Mutations in a minibinder designed against Cmr5

Target, the bacterial CRISPR type III-B/RAMP module-associated protein Cmr5: MSPESRKAVARKAAIRRWTRVRFGAAGFGVLRLPGGEAIDAGLAALAGGEETIESLLVSLAAPRLKREGVPIPRELFPNANSRLYRLLGRTSGDMAHARYLAWLRQATSFADACASARLTRGKNA

Starting binder, 63 residues: MSKEEVKKLIKKILAKDPEYLKNIKKEFKEEYEYTKEDFGESGQSFEEFWFDMLKIWIEYRKK

Predicted starting complex, target first:
């Protein structure tokens, strides 16, 4: 396993540990938050340096997600709005507009659910 | 695709459905402003972002 692959594995493990500590579960999908599975996938992909719909979504929402206590990796994809739309255009054609907006709204719903649910976020984080 | 080619294709589309792009642009502008306020600054202005999206959209809507 390459040094870069070992770093990616370690980052993924750290994210799962922080999520368990802060939210009581190893992932947001297990907590059944709206969009939680997408955020889980995005965090894993970011930790691995992989550009996916989900990692781009997390990249563009990162400041808000950090405020909600989500353990966000340091390195994010720049220009995530345009990159996400481009990826959706390649896979969805005419549906790219509607899907882009739907993905953004899912990230918003997730963040609002975190704030509303009063999940276990350390006061001394 | 050059900027001039994009402009020509936009004119063709507007001739067939002048409200379609206007409505889509309005939705994206509203969402762009909301995400900027809530999620933070992006690396692009709205006009840069919209132009990139138009290029992609035109490429996948050609008939």
């Amino acid at each position: 396993m390459s040094p870069e692959s070992r770093k990616a594995v370690a980052r993924k493990a750290a994210i799962r540990r922080w999520t368990r500590v802060r939210f009581g579960a190893a992932g947001f999908g297990v907590l059944r938050l709206p969009g939680g599975e997408a955020i889980d996938a995005g965090l894993a992909a970011l930790a691995g340096g992989e550009e996916t719909i989900e990692s781009l979504l997390v990249s563009l929402a990162a400041p808000r997600l950090k405020r909600e206590g989500v353990p966000i990796p340091r390195e994010l994809f720049p220009n995530a709005n345009s990159r996400l739309y481009r990826l959706l255009g390649r896979t969805s054609g005419d549906m790219a507009h509607a899907r882009y907006l739907a993905w953004l709204r899912q990230a918003t719903s997730f963040a609002d659910a975190c704030a509303s649910a009063r999940l276990t976020r350390g006061k001394n984080a | 695709m050059s900027k001039e080619e994009v402009k020509k294709l936009i004119k063709k589309i507007l001739a067939k459905d002048p409200e379609y792009l206007k409505n889509i642009k309005k939705e994206f502008k509203e969402e762009y402003e909301y995400t900027k306020e809530d999620f933070g600054e992006s690396g692009q202005s709205f006009e840069e972002f919209w132009f990139d999206m138009l290029k992609i959209w035109i490429e996948y809507r050609k008939k």

The largely helical target site combined hydrophobic and aromatic residues, including Leu60, Tyr85, Tyr100 and Leu104, with arginines such as Arg64 and Arg105. The starting binder engaged it mainly through helices 2 and 3. All structures and effects on binding were computed, not measured.

(1) Glutamate in place of Phe39 and serine in place of Glu41 were predicted to be helpful and were kept. Phe39, on helix 2, had packed against target Leu60, Ala61, Arg64, Ala107 and Thr108; glutamate only grazed Pro63 and Arg67. The binder shifted, however, and its Glu31 gained hydrogen bonds to target Asn81 and Tyr100, possibly compensating.

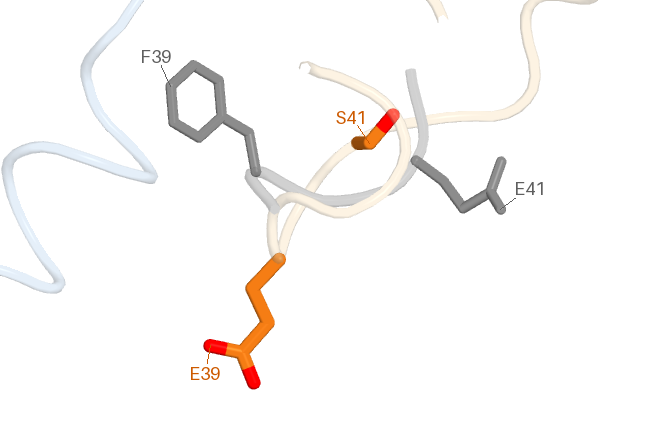
Glutamate in place of Phe39 and serine in place of Glu41, with old side chains gray, new ones orange and no target residue (otherwise blue) near enough to draw. Dashes in these pictures mark polar contacts in a single prediction; the text follows the consensus of the predictions, so the two can differ.

(2) Leucine in place of Phe49 and tyrosine in place of Glu59, both on helix 3, were predicted to be very harmful. No reliable binding arrangement emerged. Losing the salt bridge from Glu59 to target Arg86 may have contributed; Phe49 had only brushed target Asn81.

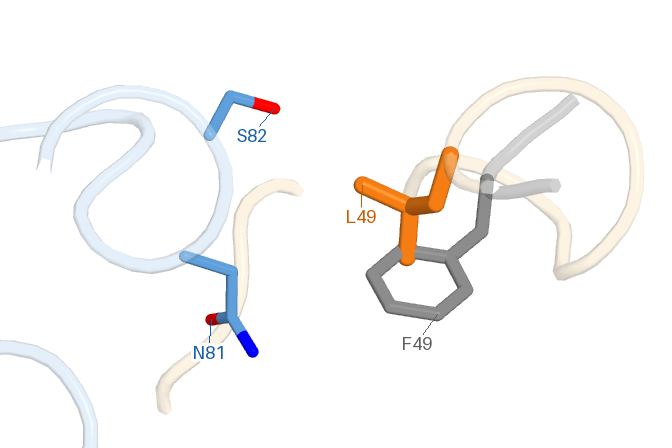
Leucine in place of Phe49, near target Asn81 and Ser82.

(3) Isoleucine in place of both Lys7 and Tyr34, with aspartate in place of Glu27, was predicted to be helpful, giving the best design so far. Asp27 preserved the contacts with target His97 and Leu101, Ile34 lost a hydrogen bond to target Arg64, and position 7 remained outside the interface. These contacts did not explain the gain.

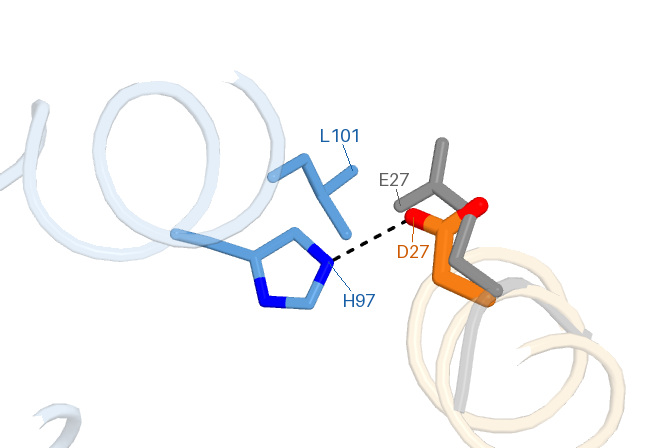
Aspartate in place of Glu27, near target His97 and Leu101.

(4) Histidine in place of Asp27 and phenylalanine in place of Glu39 were together predicted to be strongly harmful. Asp27 had hydrogen-bonded to target His97, while Glu39 had scarcely reached target Pro63. The mutant could not be placed with confidence, leaving the cause unclear.

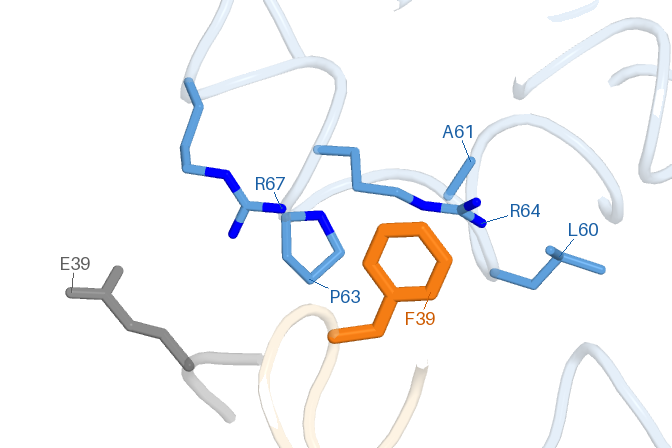
Phenylalanine in place of Glu39, overlaid near target Leu60, Ala61, Pro63, Arg64 and Arg67.

(5) Leucine in place of both Tyr20 and Phe28, with histidine in place of Asp27, was predicted to be very harmful. Phe28 had rested against target Tyr85, His97 and Tyr100. Without a dependable model of the new complex, none of these helix 2 mutations could be singled out.

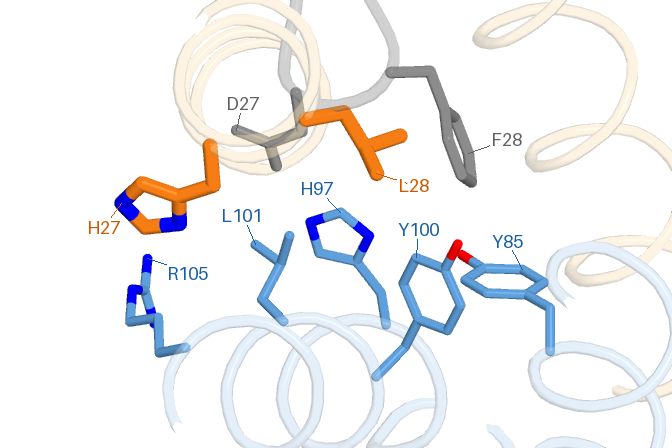
Leucine in place of Phe28 and histidine in place of Asp27, near target Tyr85, His97, Tyr100 and Leu101.

(6) Leucine in place of Phe28, alanine in place of Glu31 and phenylalanine in place of Glu39 were predicted to be helpful and were carried forward. Leu28 kept the same aromatic partners, Ala31 gave up the hydrogen bonds to target Asn81 and Tyr100, and Phe39 settled against target Leu60, Ala61, Leu104 and Ala107. Covering that hydrophobic patch plausibly helped, although mutants 1 and 4 suggested that the benefit depended on surrounding residues.

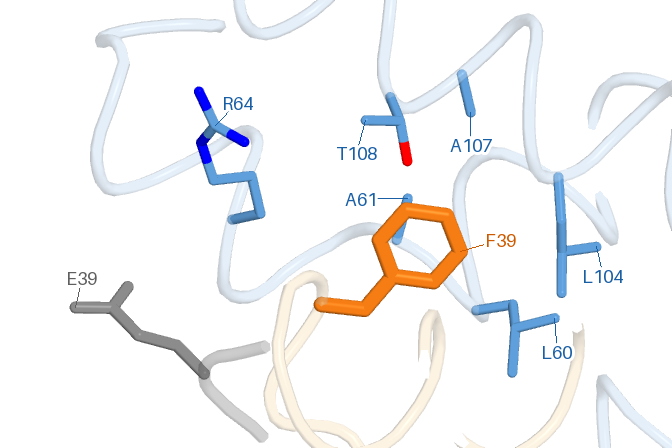
Phenylalanine in place of Glu39, overlaid near target Leu60, Ala61, Leu104 and Ala107.

(7) Glycine in place of Asp27, glutamate in place of Phe39 and isoleucine in place of Met53 were predicted to be severely harmful. All three original residues had packed against the target, and no convincing complex remained. Glycine may have loosened helix 2, and the shift seen with Glu39 in mutant 1 may have required Glu31, now absent.

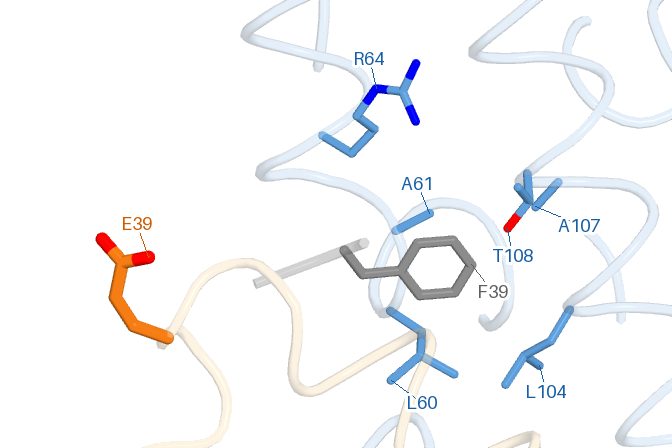
Glutamate in place of Phe39, overlaid near target Leu60, Ala61, Leu104 and Ala107.

(8) Arginine in place of Asn23 was predicted to be harmless but offered no advantage and was not kept. This helix 2 position appeared peripheral: asparagine had only grazed target His97, and arginine found no lasting partner.

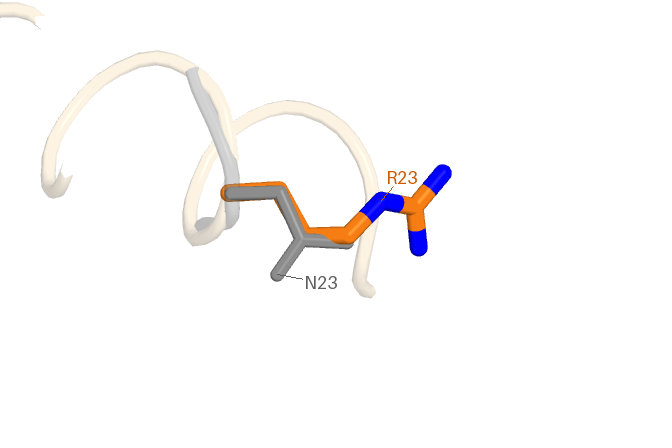
Arginine in place of Asn23, with no target residue near enough to draw.

(9) Valine in place of Ile24, glutamate in place of Leu28 and alanine in place of Ile34 were predicted to be very harmful. The binder's placement became uncertain. Smaller side chains probably reduced packing against target His97 and Leu104, while Glu28 would have brought a charge among the target's aromatic rings.

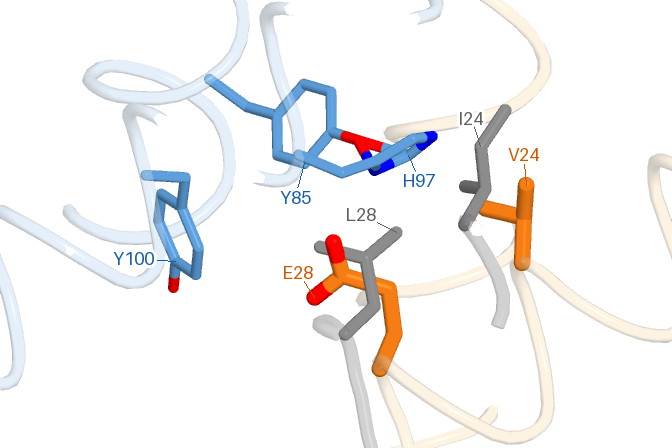
Glutamate in place of Leu28 and valine in place of Ile24, near target Tyr85, His97 and Tyr100.

(10) Valine in place of Tyr20, histidine in place of Asp27 and glutamate in place of Thr35 were predicted to be helpful, and all were retained. Thr35 had contacted only target Leu60; the longer glutamate also reached Leu104 and hydrogen-bonded to Asn81 and Tyr100, plausibly taking over the former role of binder Glu31. Val20 lost contact with target Asp94. His27, present in mutants 4 and 5, here maintained packing against target His97 and Leu101.

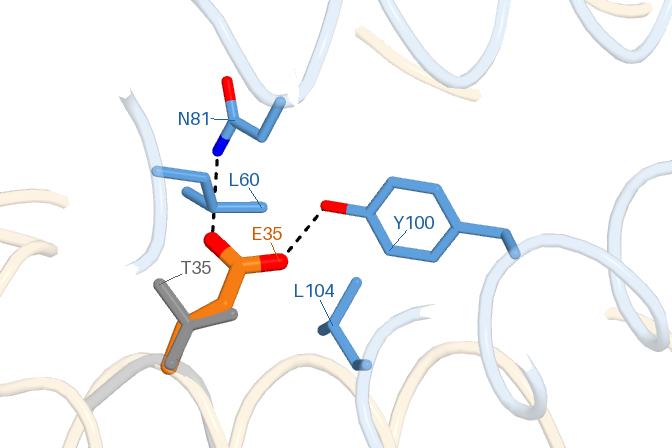
Glutamate in place of Thr35, near target Leu60, Asn81, Tyr100 and Leu104.

(11) Aspartate in place of Glu35, histidine in place of Ser41 and proline in place of Met53 were predicted to be strongly harmful. The shorter Asp35 lost the bonds to target Asn81 and Tyr100. Pro53 touched only target Tyr85 and may have distorted helix 3. His41, in the loop, preserved a hydrogen bond to the backbone of target Leu60.

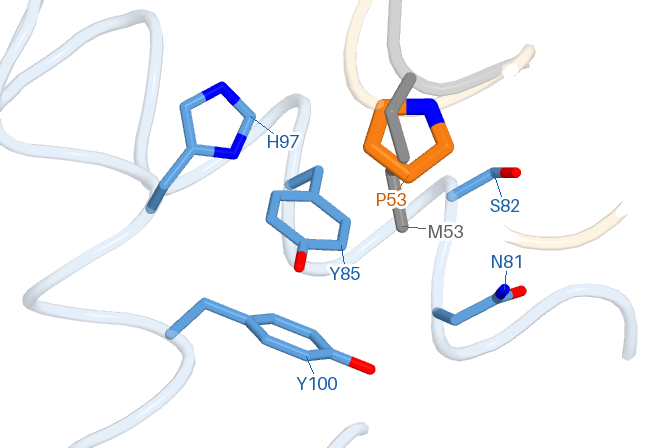
Proline in place of Met53, near target Asn81, Tyr85 and Tyr100.

(12) This mutant combined asparagine in place of Asp38, lysine in place of Met53 and alanine in place of Glu59, a set predicted to be harmful. Salt bridges to target Arg64 and Arg86 disappeared, and Lys53 traded packing against target Tyr100 for a hydrogen bond to Asn81. A more positive binder probably suited this arginine-rich site less well.

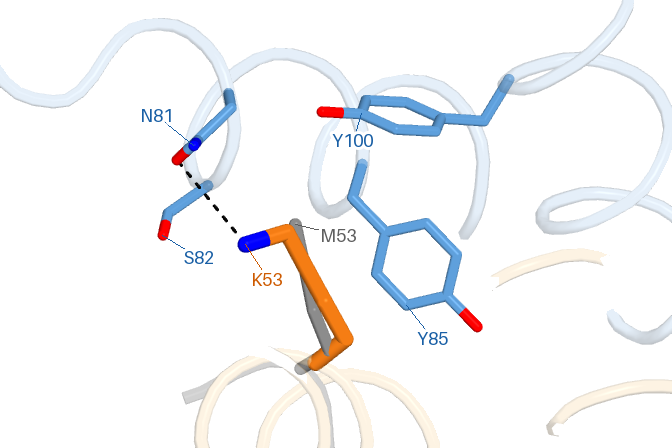
Lysine in place of Met53, near target Asn81, Ser82, Tyr85 and Tyr100.

(13) Phenylalanine in place of Trp57, on helix 3, was predicted to be helpful and joined the best design so far. Neither ring made much contact with the target. Binder Tyr60 gained packing against target Ala96, so the smaller ring may have acted indirectly, letting the helix settle.

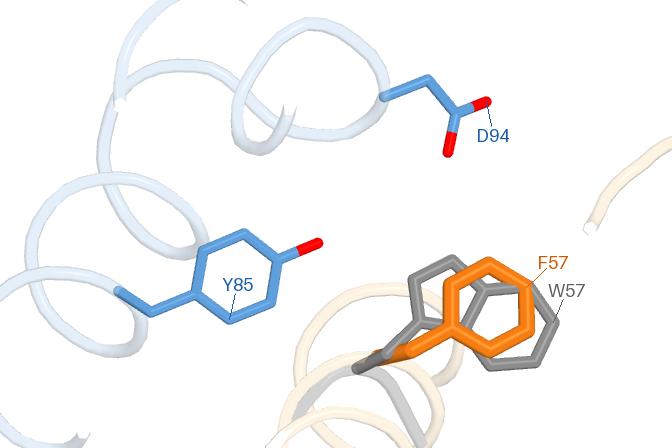
Phenylalanine in place of Trp57, near target Tyr85 and Asp94.

(14) With arginine in place of Glu30 and glutamine in place of Phe49, the predicted effect was harmful. A salt bridge from position 30 to target Arg105 became a presumably repulsive pairing of positive charges. Gln49 gained a hydrogen bond to target Asn81, but binder Gln44 lost its own.

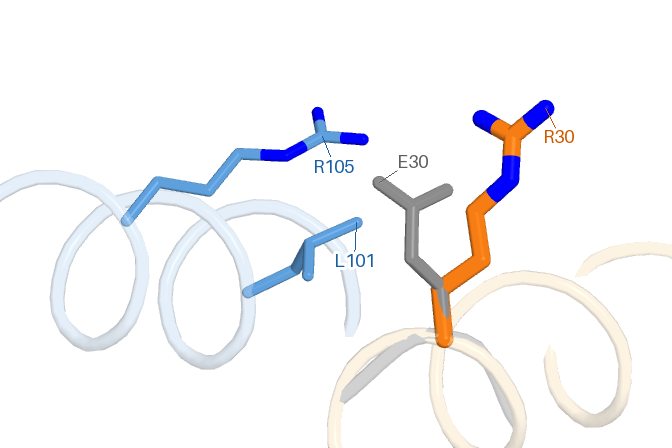
Arginine in place of Glu30, near target Leu101 and Arg105.

(15) Methionine in place of Phe39 and glutamine in place of Arg61 were predicted to be very harmful. Met39 reached target Ala61 and Ala107 but no longer Leu60 or Leu104, and neutral Gln61 lost the salt bridge to target Asp94. Either loss could have mattered.

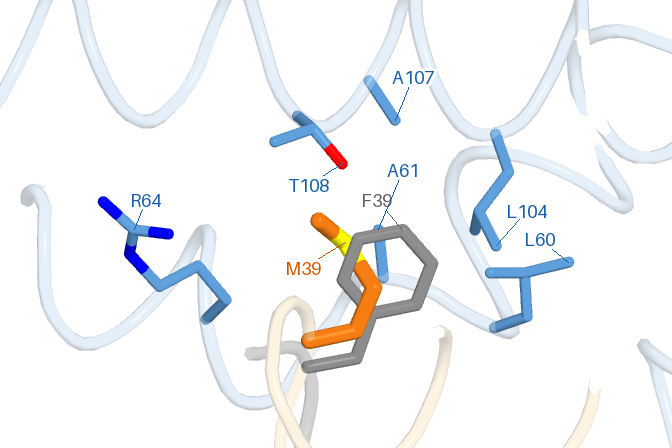
Methionine in place of Phe39, near target Leu60, Ala61, Leu104 and Ala107.

(16) Serine in place of Glu35, isoleucine in place of Phe39 and tryptophan in place of Lys63 were predicted to be severely harmful. No trustworthy complex was obtained. Serine was probably too short to bridge target Asn81 and Tyr100, and branched isoleucine may have fitted the hydrophobic patch poorly. The terminal Lys63 had lacked a stable partner.

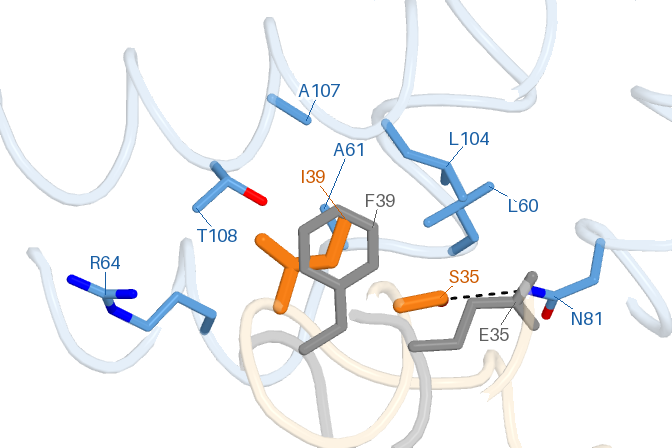
Isoleucine in place of Phe39 and serine in place of Glu35, near target Leu60, Asn81, Leu104 and Ala107.

(17) For tyrosine in place of Ala31, arginine in place of Ile34 and isoleucine in place of Asp38, the predicted effect was strongly harmful. Arg34 lost contact with target Leu104, and Ile38 gave up polar bonds to target Arg64, Arg67 and Thr108. Bulky Tyr31 may have displaced helix 2, since binder Ile24 and His27 both left target His97.

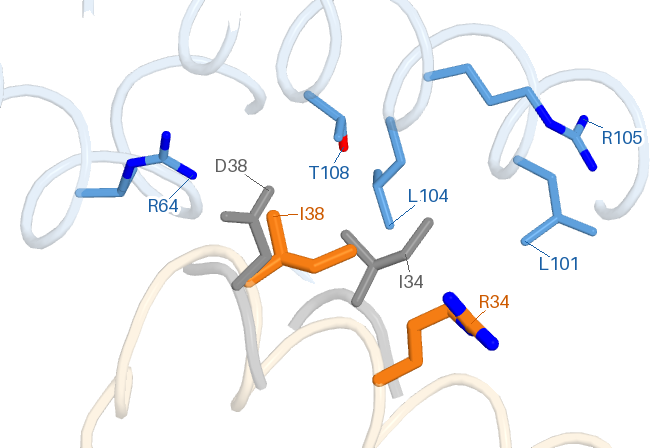
Isoleucine in place of Asp38 and arginine in place of Ile34, near target Arg64, Leu104, Arg105 and Thr108.

Mutant 13 was the best design overall, with a confidently modelled interface, and was predicted to be far better than the starting binder.

Final sequence: MSKEEVIKLIKKILAKDPEVLKNIKKHLKEAYEIEKEDFGSSGQSFEEFWFDMLKIFIEYRKK

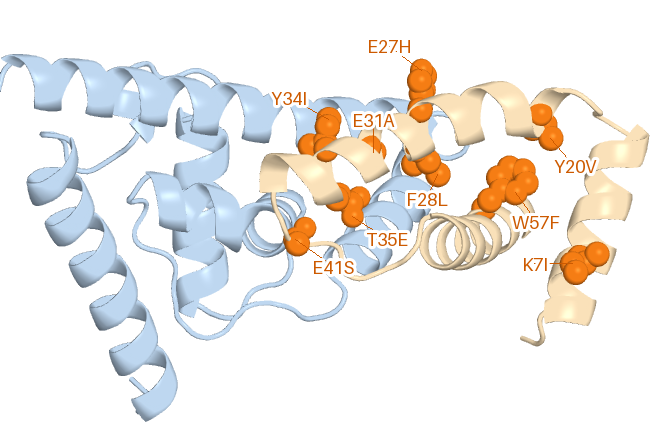
The final complex, with the target pale blue, the binder pale orange and side chains differing from the start as orange spheres.

The predictions favored a hydrophobic face on binder helix 2: Ile24 and Leu28 against the target's aromatic cluster, a small Ala31, Ile34 beside target Leu104 and, in the final arrangement, phenylalanine at 39 over target Leu60 and Ala107. Binder position 35 was best served by glutamate, long enough to reach target Asn81 and Tyr100. On helix 3, Met53, Ile56 and Tyr60 covered target Tyr85, and phenylalanine was preferred to tryptophan at 57. Binder Glu30, Asp38, Glu59 and Arg61 complemented target Arg105, Arg64, Arg86 and Asp94, respectively.

The predictions disfavored removing or reversing those charges, introducing charge at 28 or 53, shortening Glu35, and placing glycine or proline within the contacting helices. Apart from the preference at 57, these were inferences from combined mutations, and positions 27, 28 and 39 showed that the same residue could fare differently in different combinations.